# Minibinder interface with a lacewing acetyltransferase-like protein

The target is a thialysine N-epsilon-acetyltransferase-like protein from Chrysoperla carnea, possibly one domain of it. Its binding site spans a helical face and neighbouring loops and strands.

Target sequence: MDFNNIRIRKAVSNDMIYVAAMIKELAAFENLPDAPQIDHKKLIEDGFESKKPAFKCFVAECLSTNTLVGHAIYFPIYSSWEGRSMFLEDLFVKREYRNHHIGSNLIKAIAKEAFNENCIRIDLHLLSSESPARGFYKKLNAVNLTKNGEGSDWNYVRFRKEAIAKLAE

Starting minibinder, 78 residues: DDEDELTEEEFLERFKIEAEVFRAIIEDYLEKGRKADPEEFRRTLAMAAGMFVSLATAYAIYLVSKVFGPEAAELLSR

Predicted structure:
Amino acid sequence: MDFNNIRIRKAVSNDMIYVAAMIKELAAFENLPDAPQIDHKKLIEDGFESKKPAFKCFVAECLSTNTLVGHAIYFPIYSSWEGRSMFLEDLFVKREYRNHHIGSNLIKAIAKEAFNENCIRIDLHLLSSESPARGFYKKLNAVNLTKNGEGSDWNYVRFRKEAIAKLAE
Amino acid sequence: DDEDELTEEEFLERFKIEAEVFRAIIEDYLEKGRKADPEEFRRTLAMAAGMFVSLATAYAIYLVSKVFGPEAAELLSR
């Protein structure tokens, strides 16, 4: 495999077929093959055709084989305490391409955009059972707030769709 | 490391996903009909084929390792 010919670039709408496939690949690896509820058409609609795109995406492209080998989905958020921020929703690199800096280069592309937009932080959530991902982010100087006790007093709360509908009546 | 090796079940799931990609490409092209760009269709299909070949090659190496041992698999990966 040619790991020296990888380009990180902004995704275009036609990439969403492959991004959707990689989302399914990650879900299957995590033993949640039915968790993804949307397809590439929904990703195109929400990320590229909307007047206010819901997410942004970088892809990692292997130029020598003309294949996509990774992606990252992120979007702007706002902290009422600290201001403009980014949330990293997905970061994925195909297993056979791991440990060749592709994941860190995807993060660096997002970090460069966040820095240029005066973002104060990038937030993400990790599954508690994913030990390799914790090491990856720690090497990039991410701080695990839950492990450090800084986030342990905060609860994650959700209104599901049915509750939203009831409240909106 | 060994923790990153795909199992046969994982290979089969990856093949299913690749087949879905091919189906999606074809369905999108047919849905567009005369508005579709044949050159864009061919480029998209070529990328999907490249991903399939990469997966098939990795699976072949995996099978050779299981049937003929790791030394034989090393010959295919050179």

All structures and binding effects here are computed predictions, with no experimental measurements behind them.

The binder meets the target with an N-terminal loop and two helices. The loop lies by target Arg95, helix 1 runs from there past target Glu25 to His40, and helix 2 covers target Tyr18 and the stretch around Thr67. Each design applies script-chosen mutations to the running best, which is initially the starting binder. Mutations always refer to binder residues.

## The start of helix 2 and the middle of helix 1

Design 1 makes R43S in helix 2. Taken alone, this variant is predicted to bind about as tightly as the running best. Neither arginine nor serine holds a steady contact with the target, which suggests that the long, charged side chain contributes little here. The mutation is not kept.

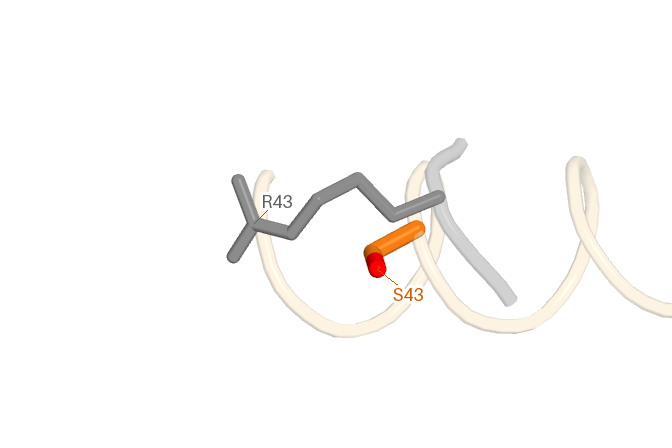
R43S, with no target residue near enough to draw; close-ups show the old side chain in gray, the new one in orange and target residues in blue. In every panel, a dashed line is a polar contact in that particular model; the discussion ignores those that don't recur across predictions.

Design 2 pairs E5Q in the loop with E40N in helix 2. The short version: likely no change in predicted binding. Binder residue 5 hydrogen-bonds to target Arg95 through its backbone, which glutamine does too. The shorter Asn40 keeps the hydrogen bond to target Asn14 but no longer rests against it. Elsewhere, binder Asp4 gains a hydrogen bond to target Asn99, and binder Glu18 pairs with target Lys94 while nearing the like-charged Glu25. Neither mutation is kept.

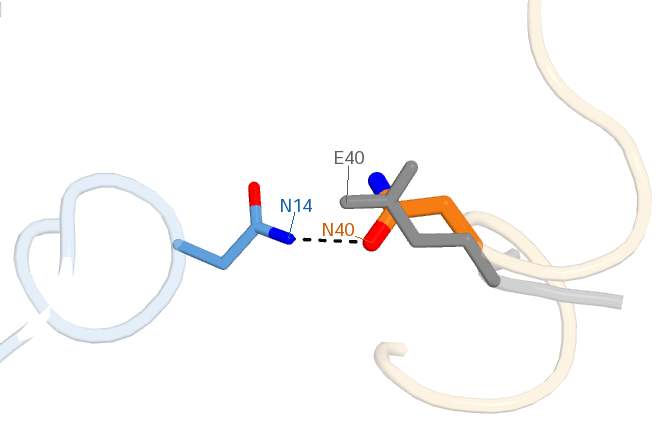
E40N beside target Asn14.

Design 3 makes A24G in helix 1. Under this mutation, predicted affinity moves downward. The alanine methyl group sits against target Ile17, and with glycine the binder cannot be placed reliably. Glycine removes that methyl and tends to loosen helices, and either effect could explain the loss. Binder Ala24 stays.

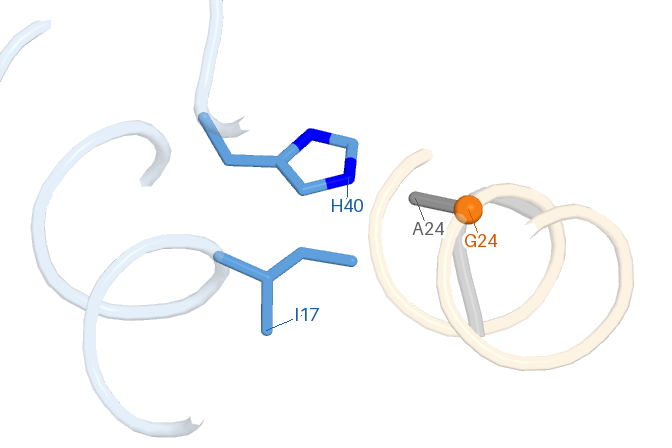
A24G with target Ile17 and His40.

Design 4 combines E13K and E18D in helix 1. Bottom line: predicted binding is essentially unaffected. Binder Glu13 lies against target Ala28, whereas lysine only grazes Ala28 and Asn31. Binder residue 18 trades a faint contact with target Lys94 for a spot near the like-charged Glu25. Binder Glu10 gains packing with target Phe29, while binder Met47 and Met51 lose theirs with target Leu68. These shifts may offset each other, and the running best stands.

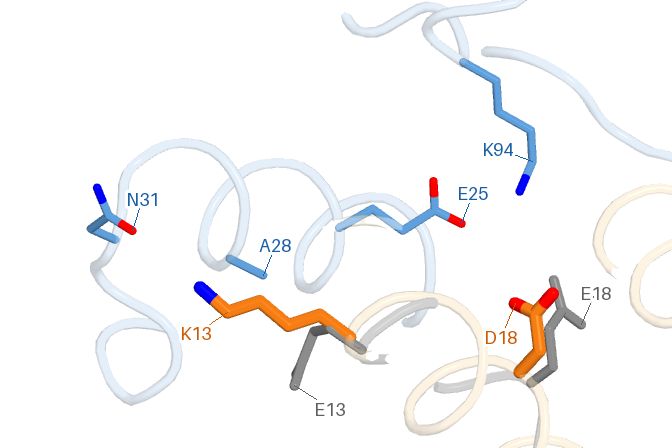
E13K and E18D with target Glu25, Ala28, Asn31 and Lys94.

Design 5 carries I17T and E20R in helix 1. Taken as a pair, they are predicted to bind the target less tightly than the running best. Binder Ile17 normally nestles among target Ala21, Lys24 and Glu25, and binder Glu20 forms a salt bridge with that lysine. The variant has no dependable modelled position. Threonine offers less nonpolar surface and arginine brings a positive charge toward the lysine, so either could be responsible. Both are dropped.

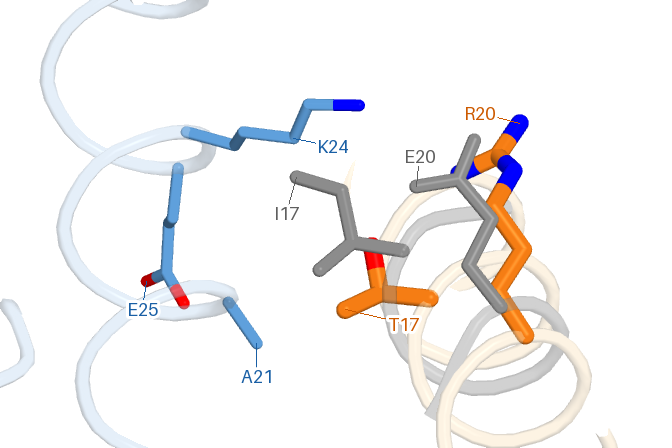
I17T and E20R with target Ala21, Lys24 and Glu25.

## Around target Lys94 and Arg95

Design 6 joins D4N in the loop to M51E in helix 2. The short version: likely better binding, as modelled. Binder Asp4 only brushes target Arg95 and Asn99, while asparagine lies against Arg95 and hydrogen-bonds to the backbone of target Arg98. Binder Met51 touches target Tyr18, Thr67 and Leu68; glutamate keeps the Thr67 contact and adds a salt bridge to target Lys94. Binder Leu6, Glu10 and Glu13 also settle against target Phe29. The new polar pairings plausibly help, though their effects cannot be separated. This becomes the running best.

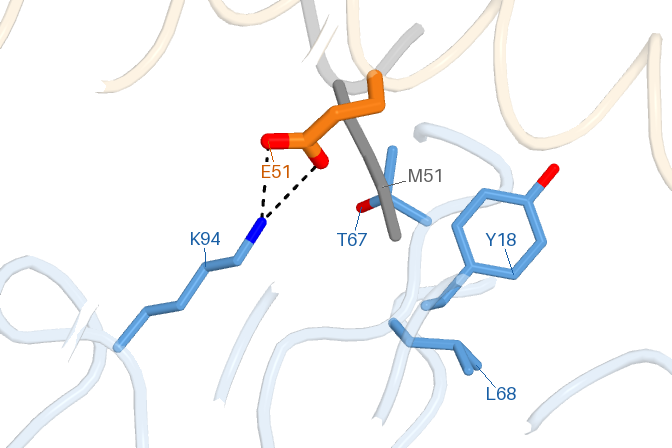
M51E with target Tyr18, Thr67, Leu68 and Lys94.

Design 7 makes E10D and R14T in helix 1. Under these mutations, predicted affinity moves sharply downward. Binder Glu10 bridges to target Arg95 and leans on Phe29. Binder Arg14 forms salt bridges with target Glu25 and Glu96, despite lying against the positive Lys94. No reliable complex emerges for the variant. Aspartate may be too short to reach its partner, and threonine has neither the length nor the charge of arginine. The pair is discarded.

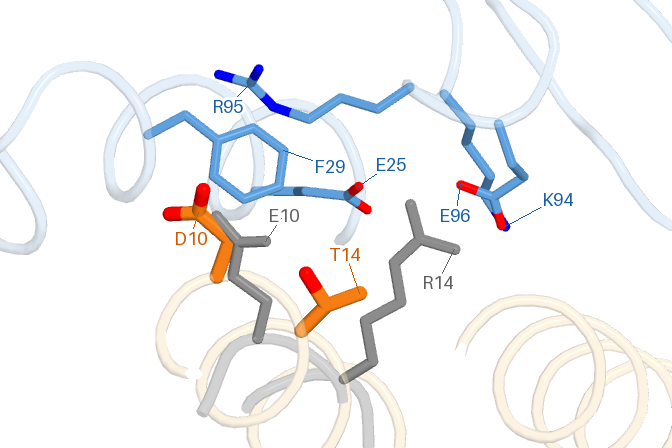
R14T and E10D with target Glu25, Phe29, Lys94, Arg95 and Glu96.

Design 8 introduces E5V in the loop and E10V in helix 1. Bottom line: poorer predicted binding. Binder Val10 still touches target Phe29 but cannot form the salt bridge to Arg95, and binder residue 5 loses its backbone bond to that arginine. Binder Asn4 lets go of target Arg95 and Arg98, and binder Leu6 leaves Phe29. New contacts from binder Glu51 to target Tyr18 and Leu68 apparently do not make up for the looser loop. Neither valine is kept.

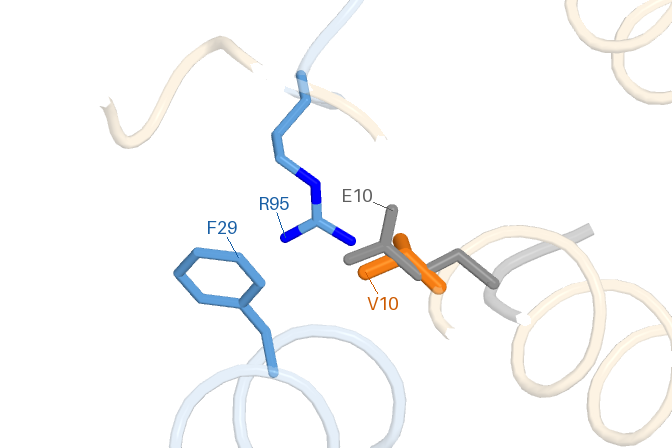
E10V with target Phe29 and Arg95.

## The target's helical face

Design 9 couples E5L in the loop with D28N in helix 1. Taken together, they give a variant expected to bind far less tightly than the running best. Binder Glu5 has its backbone bond to target Arg95, and binder Asp28 touches and hydrogen-bonds to target His40. The variant's placement is too uncertain to show new contacts. A neutral amide may suit the histidine less well than a carboxylate, but leucine could also disturb the loop. Both are dropped.

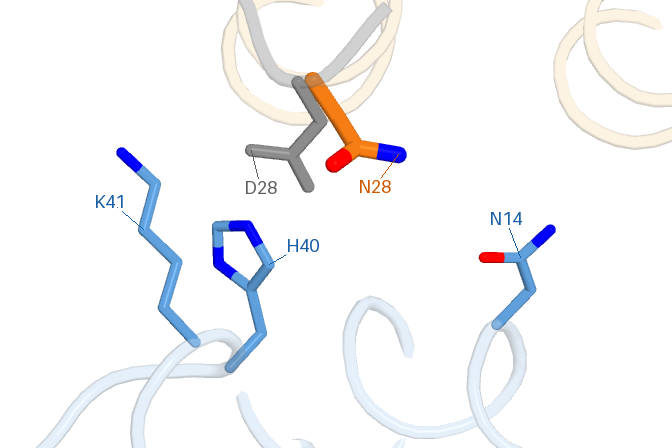
D28N with target Asn14, His40 and Lys41.

Design 10 makes V21I in helix 1 and E51M in helix 2. The short version: much worse predicted binding. Binder Val21 fits against target Ile17 and Tyr18, where a larger side chain may crowd the interface. Restoring methionine removes the charge that binder Glu51 offers target Lys94. With no trustworthy bound structure, both explanations are inferences. The starting binder docks with Met51, so the reversion may not be the whole cause. The running best stands.

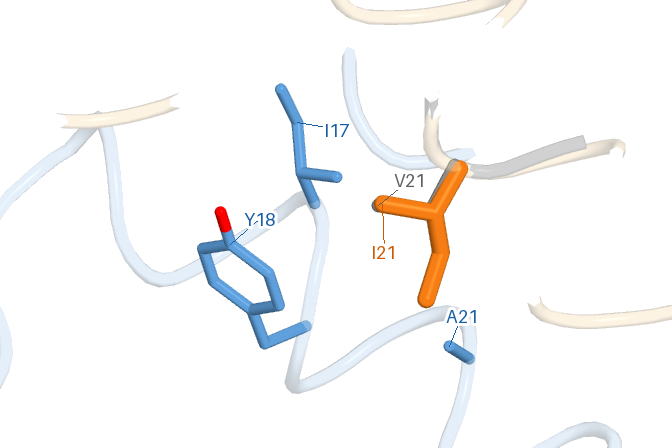
V21I with target Ile17, Tyr18 and Ala21.

Design 11 places A48H and E51L in helix 2. Under this pair, computed affinity falls steeply. Binder Ala48 sits against target Tyr18 and hydrogen-bonds to it through the backbone, which probably leaves little room for a histidine ring. Leucine cannot replace the salt bridge from binder Glu51 to target Lys94. The variant finds no convincing bound arrangement and is set aside.

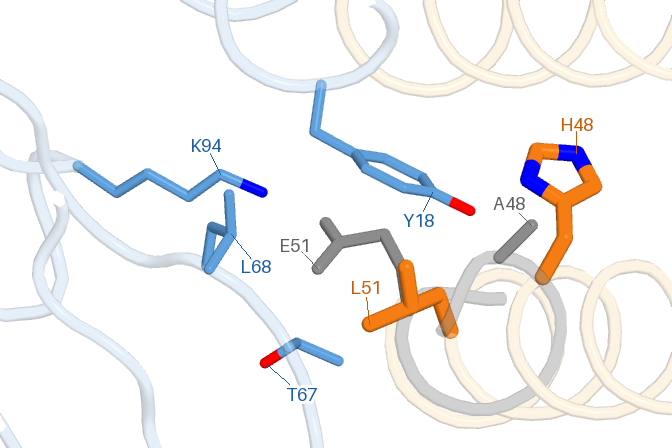
E51L and A48H with target Tyr18, Thr67, Leu68 and Lys94.

Design 12 combines R14Q in helix 1 with A46S in helix 2. Bottom line: far poorer predicted binding, with no clear placement on the target. Binder Ala46 only skims target Asn66, whereas binder Arg14 pairs with target Glu25 and Glu96, which neutral glutamine cannot do by charge. Together with design 7, this points to the arginine, although neither design changes it alone. Neither mutation is kept.

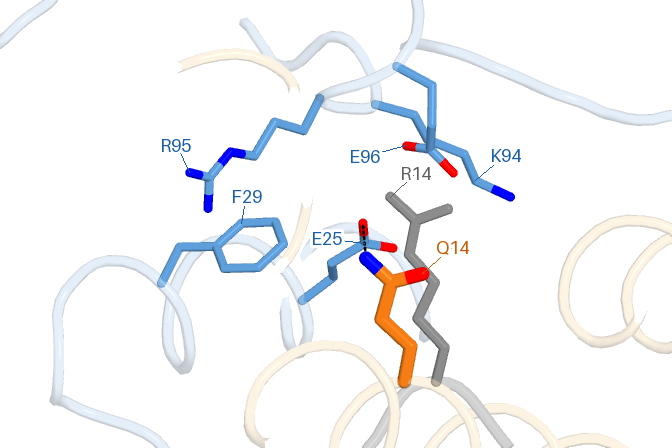
R14Q with target Glu25, Phe29, Lys94, Arg95 and Glu96.

Design 13 makes E20S in helix 1. Taken alone, this variant is predicted to bind less tightly than the running best. The salt bridge from binder Glu20 to target Lys24 gives way to a glancing contact from the short, neutral serine. As the only mutation, it gives fairly direct evidence that this charge pair matters. Binder Glu20 stays.

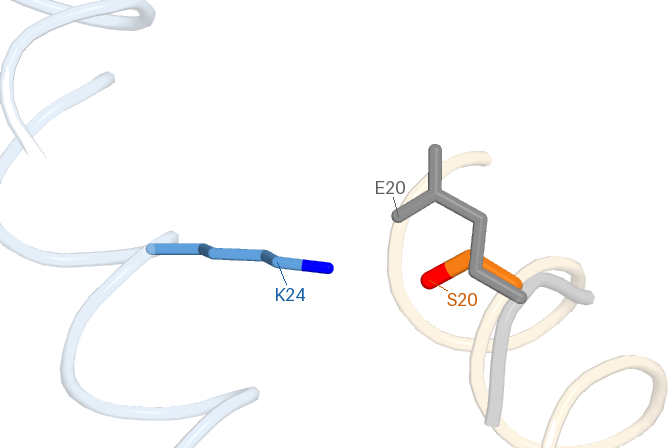
E20S beside target Lys24.

## The target's Thr65 loop and the interface rim

Design 14 pairs R23E in helix 1 with G50N in helix 2. The short version: better binding is expected. Binder residue 23 has no lasting target contact in either form. Binder Gly50 hardly reaches target Thr65 and Thr67, while asparagine hydrogen-bonds to the Thr65 backbone. That bond is the visible gain, but replacing a helical glycine or changing the surface charge could also contribute. Both mutations enter the running best.

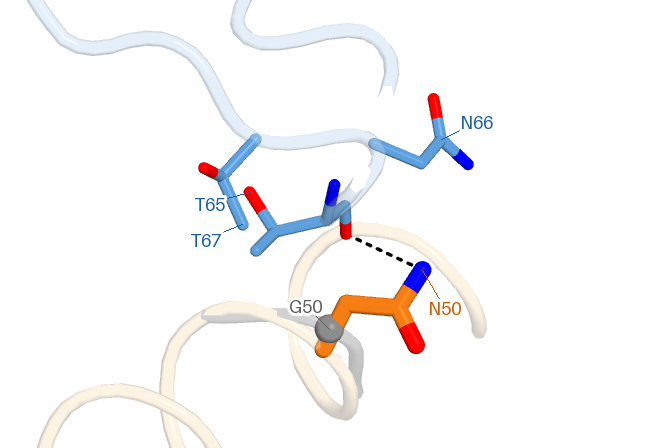
G50N with target Thr65, Asn66 and Thr67.

Design 15 makes S54V, one turn further along helix 2. Under this mutation, predicted affinity moves upward. Serine makes only marginal contact with target Thr65, whereas valine packs against it. Threonine has a methyl group as well as a hydroxyl, so added nonpolar contact is a reasonable explanation. The mutation is carried forward.

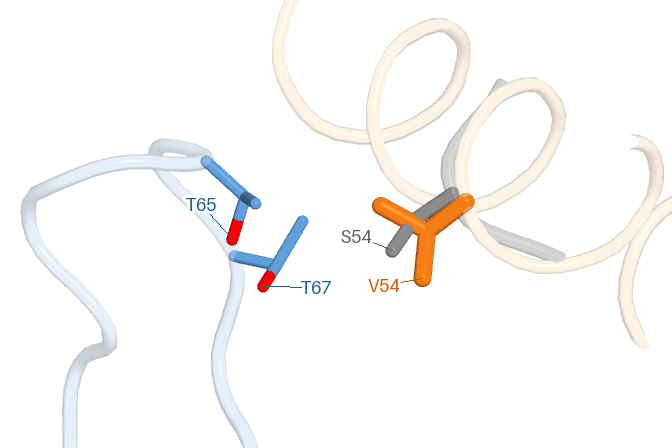
S54V with target Thr65 and Thr67.

Design 16 carries E18L in helix 1 and A56S in helix 2. Bottom line: improved predicted binding. Neither position touches the target steadily before or after. Elsewhere, binder Glu3 gains a backbone hydrogen bond to target Arg95, and binder Glu10 replaces Asn4 in packing against it. Binder Leu6 and Glu13 leave target Phe29, and binder Glu51 nears the like-charged target Glu25. These mixed changes do not explain the gain. The design becomes the running best.

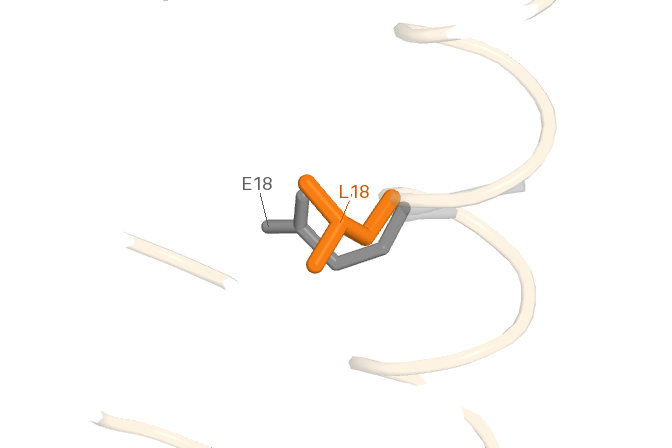
E18L, with no target residue near enough to draw.

Design 17 makes E3P in the loop and E40L in helix 2. Taken as a whole, the variant is predicted to bind about as tightly as the running best. Proline preserves the backbone bond to target Arg95. Leucine still rests on target Asn14 but cannot hydrogen-bond through its side chain. Binder Thr44 now touches and bonds to that asparagine, perhaps compensating. Neither mutation is kept.

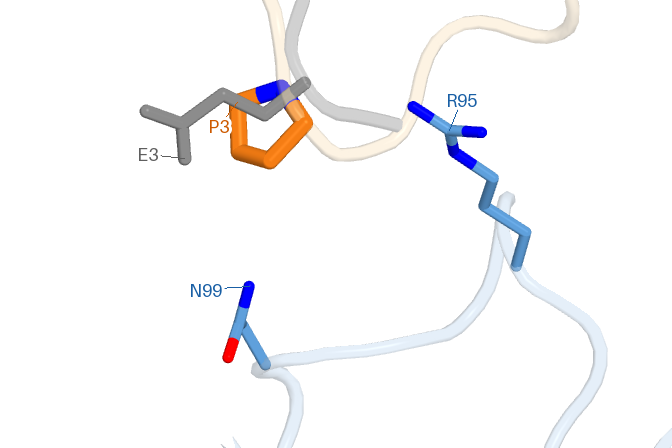
E3P with target Arg95 and Asn99.

## The whole interface

The overall best is design 16, which carries D4N, E18L, R23E, G50N, M51E, S54V and A56S. It is predicted to bind far better than the starting binder, and its interface is modelled with confidence.

Final sequence: DDENELTEEEFLERFKILAEVFEAIIEDYLEKGRKADPEEFRRTLAMAANEFVVLSTAYAIYLVSKVFGPEAAELLSR

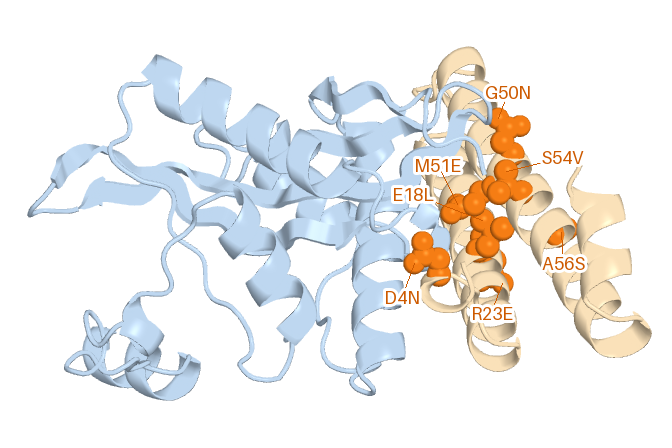
The final complex, with the target in pale blue, the binder in pale orange and side chains that differ from the start as orange spheres.

The predictions favor long, charged side chains matched to the target's own charges. Binder Glu10 faces target Arg95, binder Arg14 faces target Glu25 and Glu96, binder Glu20 faces target Lys24, and binder Glu51 faces target Lys94. Of these, only Glu20 is tested alone. Binder Asp28, against target His40, also appears worth keeping.

At the centre, they favor closely fitted nonpolar residues: binder Ile17, Val21, Ala24 and Ala48 over target Ile17, Tyr18 and Ala21. At the edges, they favor valine at binder position 54 against target Thr65. With less certainty, they also favor asparagines at binder positions 4 and 50 that bond to the target backbone. Binder positions 3, 13, 40 and 43 tolerate the replacements tried.

The changes to avoid, on these predictions, are shortening, neutralizing or reversing the paired charges, putting glycine at binder position 24, and probably adding bulk at binder positions 21 and 48 beside target Tyr18.